# Tuning a minibinder against a Haloarcula STAS/SEC14 protein

The target is a STAS/SEC14 domain-containing protein from an unclassified Haloarcula, and the sequence used may cover just one domain of it.

Target sequence: MSATESVQNWDVRIEDNTVVVELPENIKFDQQTGEKINQQFFVATGQTHVESVLTLLRVEEPLSSGLFEEVKRGANKAAVDGATRWAIYFQEKIKGMAFESNIEGLETKVFENEQRARDWVY

Starting minibinder, 87 residues: SAEARRRETIRQLAELLRRVSRYSDNIRRFVQELESEDVRTDEQVIELMRLAFHVLFAVRGSIADRRLAREVLREIARLIRRFRRSQ

Structure prediction before any mutation:
């Protein structure tokens, strides 16, 4: 598949009581994309039985400053909605650590193993 | 050499972050990871500097010495510009 394939290959879904945000390797992860993801994210965290968040951070592209503002907005909303845990699966540890630094108000952990991240929030 | 320039830039970045690392576990952990990165390209160096900037920017409110935090942010930005000019 070419690098010009659809930007809509990210996903926001609910699995049990966890909001899962899947961010693929080739996403251009900037502020505009973060805002679109947050629109769906806010609806998902608003469901009454949601207790946690899982981000599958597979991104290989550089992360922008505008993205991190959207991560902060997402974290604030998730905490207000009652979520208590946010797991981050990373392919690149240093990107996971940067992502984690923008989340306040929730217990947050970064994981190099996707199943462990899922086990911690499910 | 390009390799030497990349290593020196990462060393300078780590030194800048250490000036504020006592205020934030996030910054302390980031510096440890930064020093273990296997850096092979200029693009990787630029990305690491940008990520460092974003980490410090994210936690700047918890750094008691606000003037120092702003100074380090400016110095990271200058380091990025200097590195780009030397390419």
């Amino acid at each position: 598949m070419s690098a010009t394939e659809s930007v809509q290959n990210w996903d926001v879904r609910i699995e049990d009581n966890t909001v899962v945000v899947e961010l693929p390797e080739n996403i251009k992860f900037d502020q505009q994309t973060g805002e679109k993801i947050n629109q769906q994210f806010f609806v998902a965290t608003g469901q009454t039985h949601v207790e946690s968040v899982l981000t599958l951070l597979r991104v290989e592209e550089p992360l922008s400053s505008g993205l991190f503002e959207e991560v902060k907005r997402g974290a604030n909303k998730a905490a207000v909605d009652g979520a208590t845990r946010w797991a981050i699966y990373f392919q690149e540890k240093i990107k996971g650590m940067a992502f984690e630094s923008n989340i306040e108000g929730l217990e947050t952990k970064v994981f190099e193993n996707e199943q462990r991240a899922r086990d911690w929030v499910y | 050499s390009a390799e030497a320039r990349r290593r020196e830039t990462i060393r300078q970045l780590a030194e800048l972050l250490r000036r504020v690392s006592r205020y934030s576990d996030n910054i302390r952990r980031f510096v440890q990871e930064l020093e273990s990165e296997d850096v092979r390209t200029d693009e990787q160096v630029i990305e690491l500097m940008r990520l460092a900037f974003h980490v410090l920017f994210a936690v700047r409110g918890s750094i008691a010495d606000r003037r120092l935090a702003r100074e380090v942010l400016r110095e990271i930005a200058r380091l990025i510009r200097r590195f780009r000019r030397s390419q």

The site centred on the target helix bearing Lys93, Ile94, Met97, Ala98, Glu100, Ser101 and Asn102, with Leu63, Ser65, Phe68 and Lys72 alongside. The binder faced it with its second and third helices.

All structures and binding outcomes here were computed by a model, and none was measured in the laboratory. Each variant was built on, and compared with, the best design up to that point, called the parent.

## 1. F30W + A58Y

F30W + A58Y was predicted to impair binding. In helix 2, Trp30 kept phenylalanine's contact with target Ile94, hydrogen-bonded to its backbone and reached Met97. In helix 3, Tyr58 gave up alanine's contact with target Ser101 but hydrogen-bonded to Glu69 and the Ser65 backbone. However, binder Asn26 lost its hydrogen bond to target Ser101, and binder Glu33 its salt bridge to Lys93. The larger rings may have displaced existing interactions.

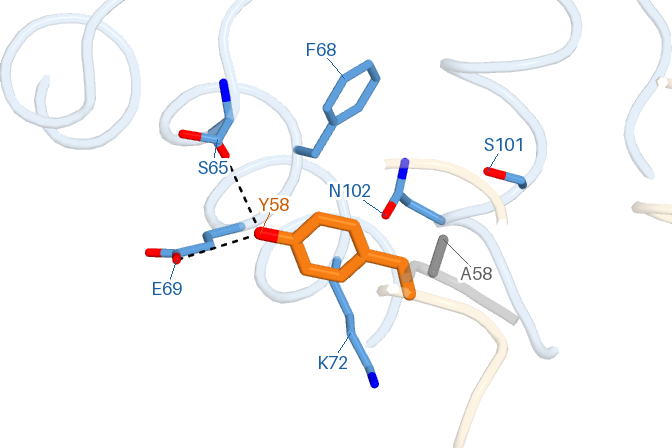
A58Y near target Ser65, Phe68, Glu69 and Asn102, with the old side chain gray, the new one orange and target residues blue. In every panel, a dashed line is a polar contact in that particular model; only those that persist from model to model count as bonds in the text.

## 2. F30Y + A58I

With F30Y + A58I, the predicted effect was strongly negative. The model could not place the binder reliably, leaving no contacts to interpret. Position 58 may have little room beside target Ser101 and Asn102, although the hydroxyl added next to target Ile94 could also have mattered.

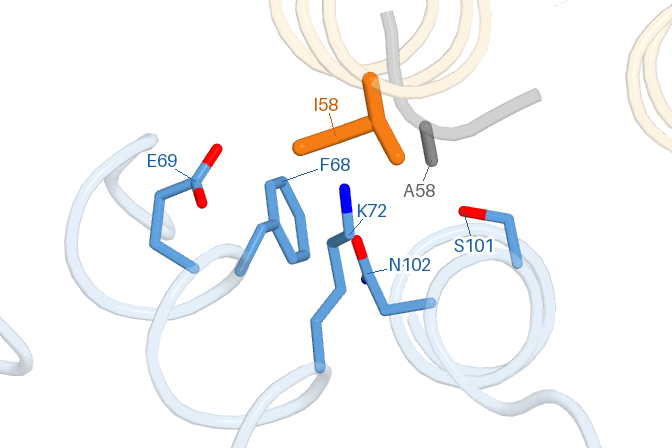
A58I beside target Phe68, Ser101 and Asn102.

## 3. L34F + H54A

L34F + H54A weakened the modelled interaction. Phe34 in helix 2 only grazed target Ile94, as leucine had. In helix 3, His54 had rested against target Ser65 and Phe68, whereas alanine reached only Phe68. Binder Leu48 also left target Ile94, so reduced packing is a plausible cause.

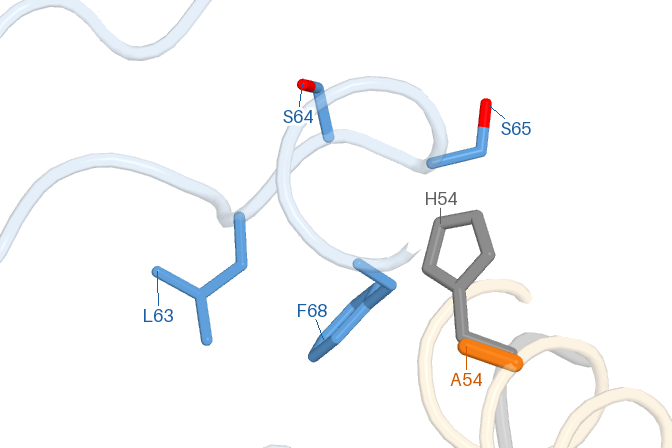
H54A near target Ser65 and Phe68.

## 4. E33Y + F53Y + R60G

E33Y + F53Y + R60G was far inferior by the score. Glu33 in helix 2 had lain against target Lys93, Ile94 and Met97, pairing its charge with the lysine. Tyrosine kept only Ile94, probably a costly exchange. In helix 3, position 53 had no lasting target contact either way, and Gly60 removed a positive charge near target Lys72.

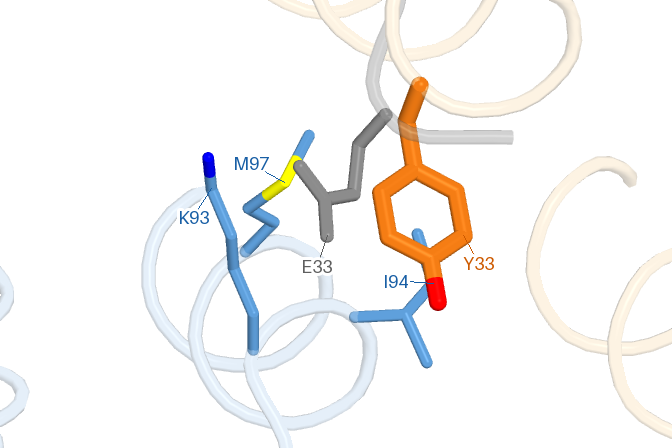
E33Y beside target Lys93, Ile94 and Met97.

## 5. N26R + A58G

N26R + A58G was predicted to improve binding. Asn26 in helix 2 had hydrogen-bonded to target Ser101. The longer arginine lay along Glu100 and Ser101 and hydrogen-bonded to the backbone of Glu100 and Ile103.

Gly58 only brushed the residues that alanine had packed against, but binder His54 gained a backbone hydrogen bond with target Asn102, and binder Val59 met Ser101. Removing the methyl group may have let helix 3 settle closer. The two contributions could not be separated, and this variant became the parent.

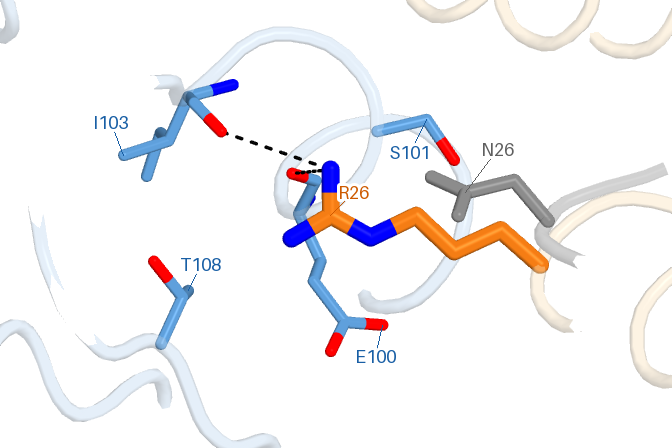
N26R near target Glu100, Ser101 and Ile103.

## 6. L34F + F57S + R60K

After L34F + F57S + R60K, the modelled interaction got much weaker. Phe34 again only skimmed target Ile94. In helix 3, Ser57 lost phenylalanine's faint contact with target Lys72, and Lys60 had no stable partner. Binder Arg26 lost its hold on target Glu100, and binder His54 its hydrogen bond with Asn102, suggesting that peripheral changes had shifted the fit.

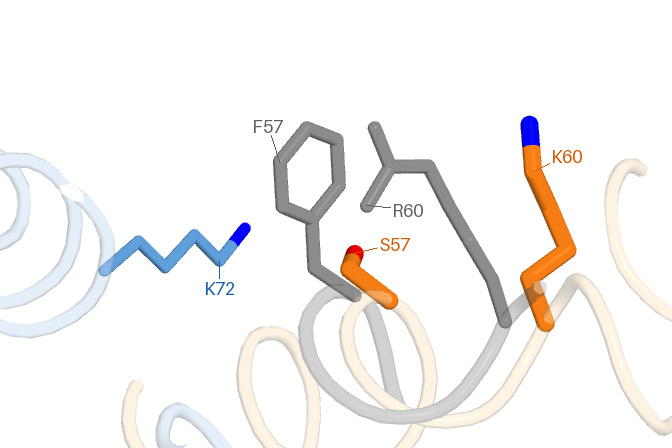
R60K and F57S near target Lys72.

## 7. R29A + L73E

The predicted effect of R29A + L73E was negative. Arg29 in helix 2 had formed a salt bridge with target Glu100, while alanine merely brushed Met97. Position 73 in helix 4 made no lasting target contact, but replacing leucine with a charge could have disturbed the binder's own packing. Binder Val59 also left target Ser101. Neither mutation could be blamed alone.

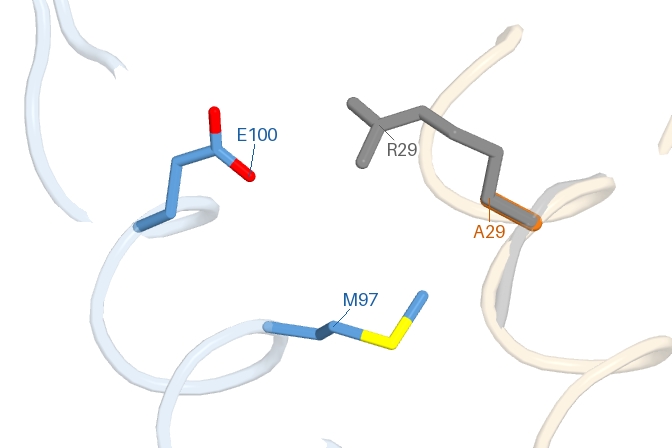
R29A near target Met97 and Glu100.

## 8. F30I + F57A

F30I + F57A was predicted to impair binding severely. Phe30 had spanned target Ile94 and Met97, whereas isoleucine reached only Met97. Ala57 lost the light touch on target Lys72. Binder Glu33 and Glu37 also came away from target Ile94, and binder Arg26 lost its hydrogen bond to Glu100. The phenyl ring at position 30 may help seat helix 2.

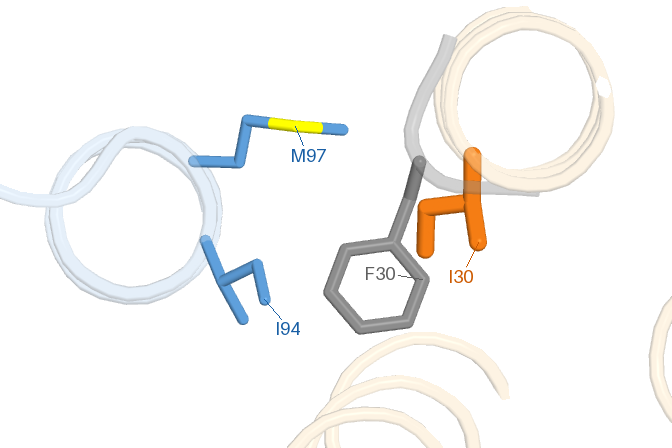
F30I beside target Ile94 and Met97.

## 9. V39P + R50S

V39P + R50S was superior by the score and became the parent. Neither position held a lasting target contact before or after, so the contacts do not explain the gain. Proline might have stiffened the loop after helix 2, while serine removed a long, charged side chain from helix 3.

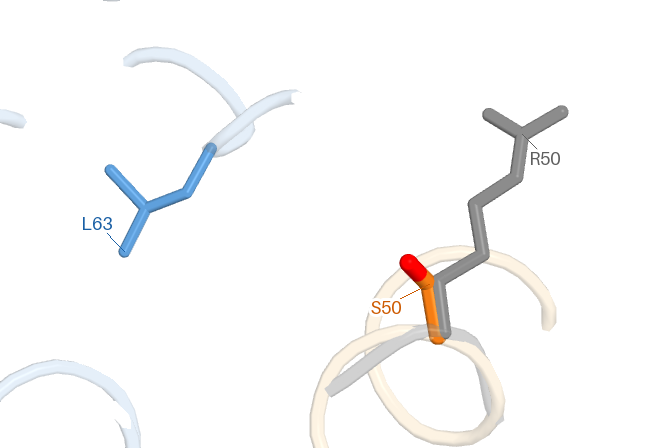
R50S with target Leu63.

## 10. R26F + H54R

R26F + H54R made the modelled interaction weaker. Phe26 lay against target Met97, Glu100 and Ser101 but could not supply arginine's hydrogen bond. Arg54 stayed on target Ser65 and Phe68 and formed a salt bridge with Glu69, while losing the hydrogen bond with Asn102. Binder Arg29 also lost its salt bridge to target Glu100. The new charge pair apparently did not repay these losses.

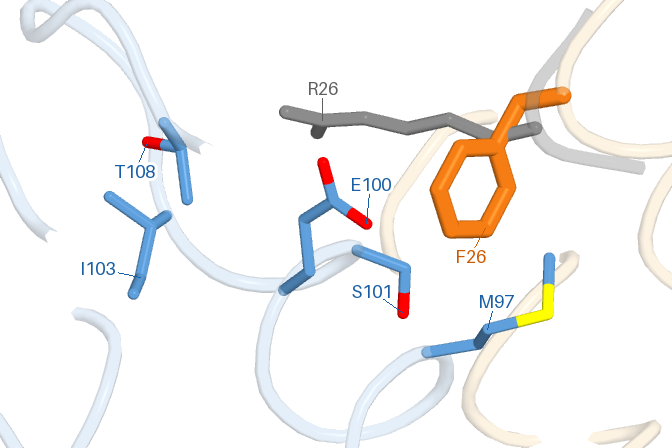
R26F near target Met97, Glu100 and Ser101.

## 11. L51M + R60H

For L51M + R60H, the predicted effect was negative. Leu51 in helix 3 had packed against target Ile94 and Ala98, and methionine added Leu63, Phe68 and Lys95. His60 removed the like-charge pairing with target Lys72. Yet binder Glu33 and Glu37 lost target Ile94, and binder Val59 lost Ser101. Wider contact at one position may have come at the expense of others.

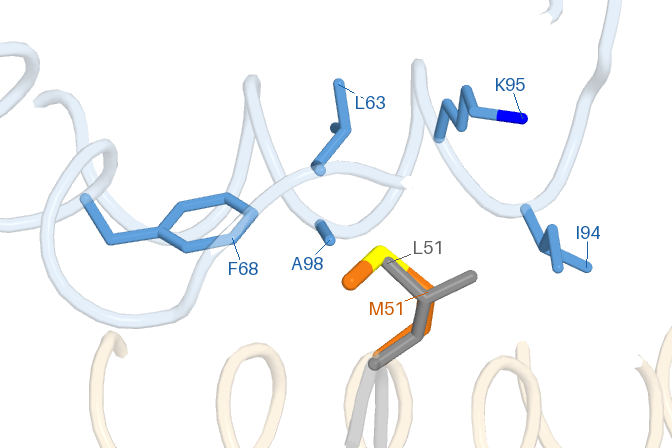
L51M among target Leu63, Phe68, Ile94, Lys95 and Ala98.

## 12. R26I + R60Y

R26I + R60Y was inferior by the score. Ile26 still touched target Glu100 and Ser101 but lacked the hydrogen bond to the Glu100 backbone, and Tyr60 found no lasting partner. As with phenylalanine, the result suggested that packing alone was not enough at position 26.

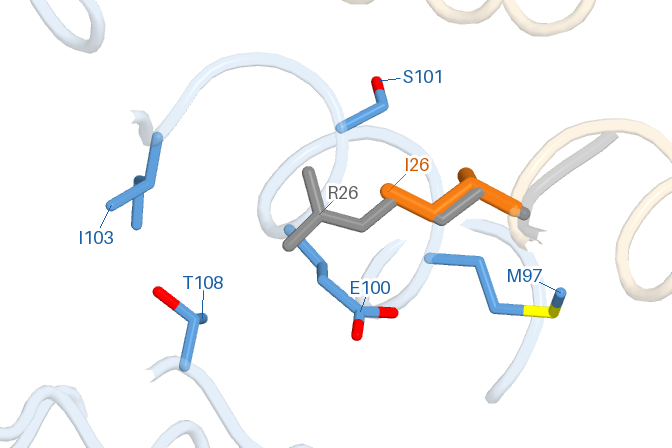
R26I near target Glu100 and Ser101.

## 13. L34S + E47D + V55P

L34S + E47D + V55P was predicted to impair binding greatly, and no reliable binding pose emerged. In the parent, Leu34 had grazed target Ile94, Glu47 had touched Pro62 and paired with Lys95, and Val55 had rested on Ala98 and Ser101. Aspartate might be too short for that salt bridge, and proline could distort helix 3.

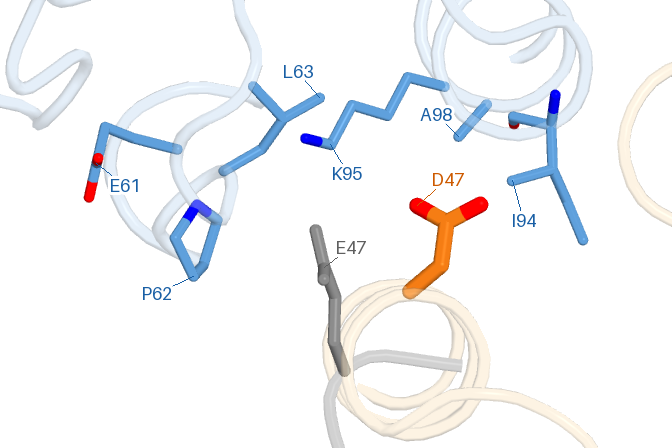
E47D near target Pro62 and Lys95, with the variant overlaid on the parent's pose.

## 14. L48P + H54K

With L48P + H54K, the modelled interaction became far weaker, and the binder's placement was uncertain. The mutations replaced the leucine against target Ile94 and the histidine against Ser65 and Phe68. Proline lacks the backbone amide hydrogen that a helix relies on, so damage to helix 3 is one possible cause.

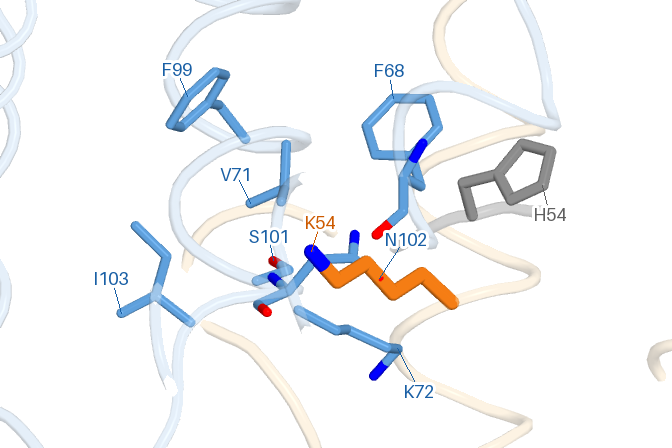
H54K near target Phe68, Lys72 and Asn102, with the variant overlaid on the parent's pose.

## 15. E47W + R60D

E47W + R60D had a strongly negative predicted effect, with no dependable pose. Aspartate at position 60 might have been expected to attract target Lys72. Tryptophan, however, removed the charge that paired with target Lys95 and put a bulky ring where glutamate had touched Pro62, which may have outweighed any benefit.

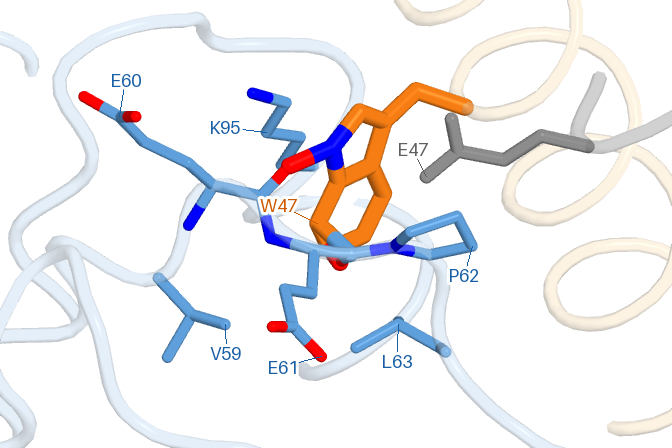
E47W near target Pro62 and Lys95.

## 16. R29A + E37I + F57V

R29A + E37I + F57V strengthened the modelled interaction and was carried forward. Ala29 again gave up the salt bridge to target Glu100, showing that an improved design could do without it. In the loop after helix 2, isoleucine replaced glutamate against target Ile94, plausibly a better match for that nonpolar side chain.

Val57 kept a light touch on target Lys72, which serine and alanine had lost. Binder Arg60 no longer sat close to that lysine, although binder Glu47 approached the like charge of target Glu92. No mutation was tested alone, so the credit is shared.

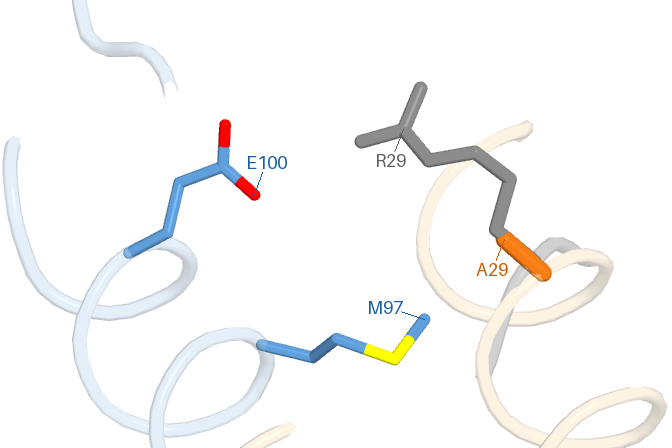
R29A beside target Met97 and Glu100.

## What this target wants from a binder

The best design came from variant 16 and carried N26R + R29A + E37I + V39P + R50S + F57V + A58G. It was far superior to the start by the score, and its interface was predicted with confidence.

Best design: SAEARRRETIRQLAELLRRVSRYSDRIRAFVQELESIDPRTDEQVIELMSLAFHVLVGVRGSIADRRLAREVLREIARLIRRFRRSQ

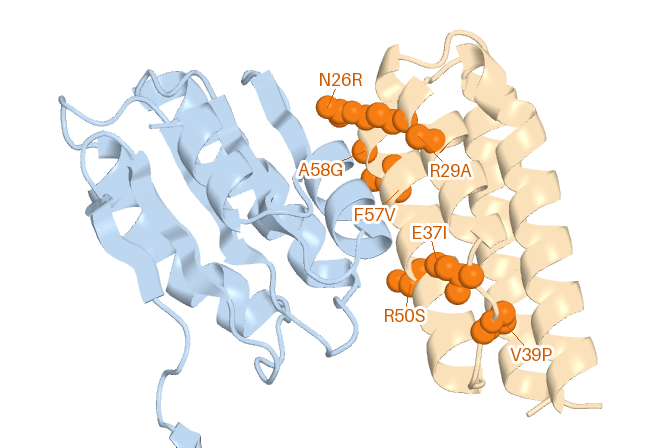
The final complex, with the target pale blue, the binder pale orange and side chains that differ from the start shown as orange spheres.

The predictions favor nonpolar packing around target Ile94, Met97 and Ala98, supplied by binder Phe30, Leu34, Ile37, Leu48, Leu51 and Val55. Around this patch, they favor acidic side chains with glutamate's reach at binder positions 33 and 47, facing target Lys93 and Lys95.

They also favor a long, positive hydrogen-bond donor at position 26, where arginine ultimately engaged both the backbone and the charge of target Glu100. Histidine suited position 54 against target Ser65 and Phe68, with a modest hydrophobic residue at 57 and glycine at 58.

The predictions argue against bulk at binder positions 47 and 58, nonpolar residues at 26, replacing Phe30, and proline within helix 3. No variant that replaced Arg60 improved on its parent, despite the nearby target Lys72. Because mutations always came in groups, these preferences remain inferences, and new contacts should be weighed against those they displace.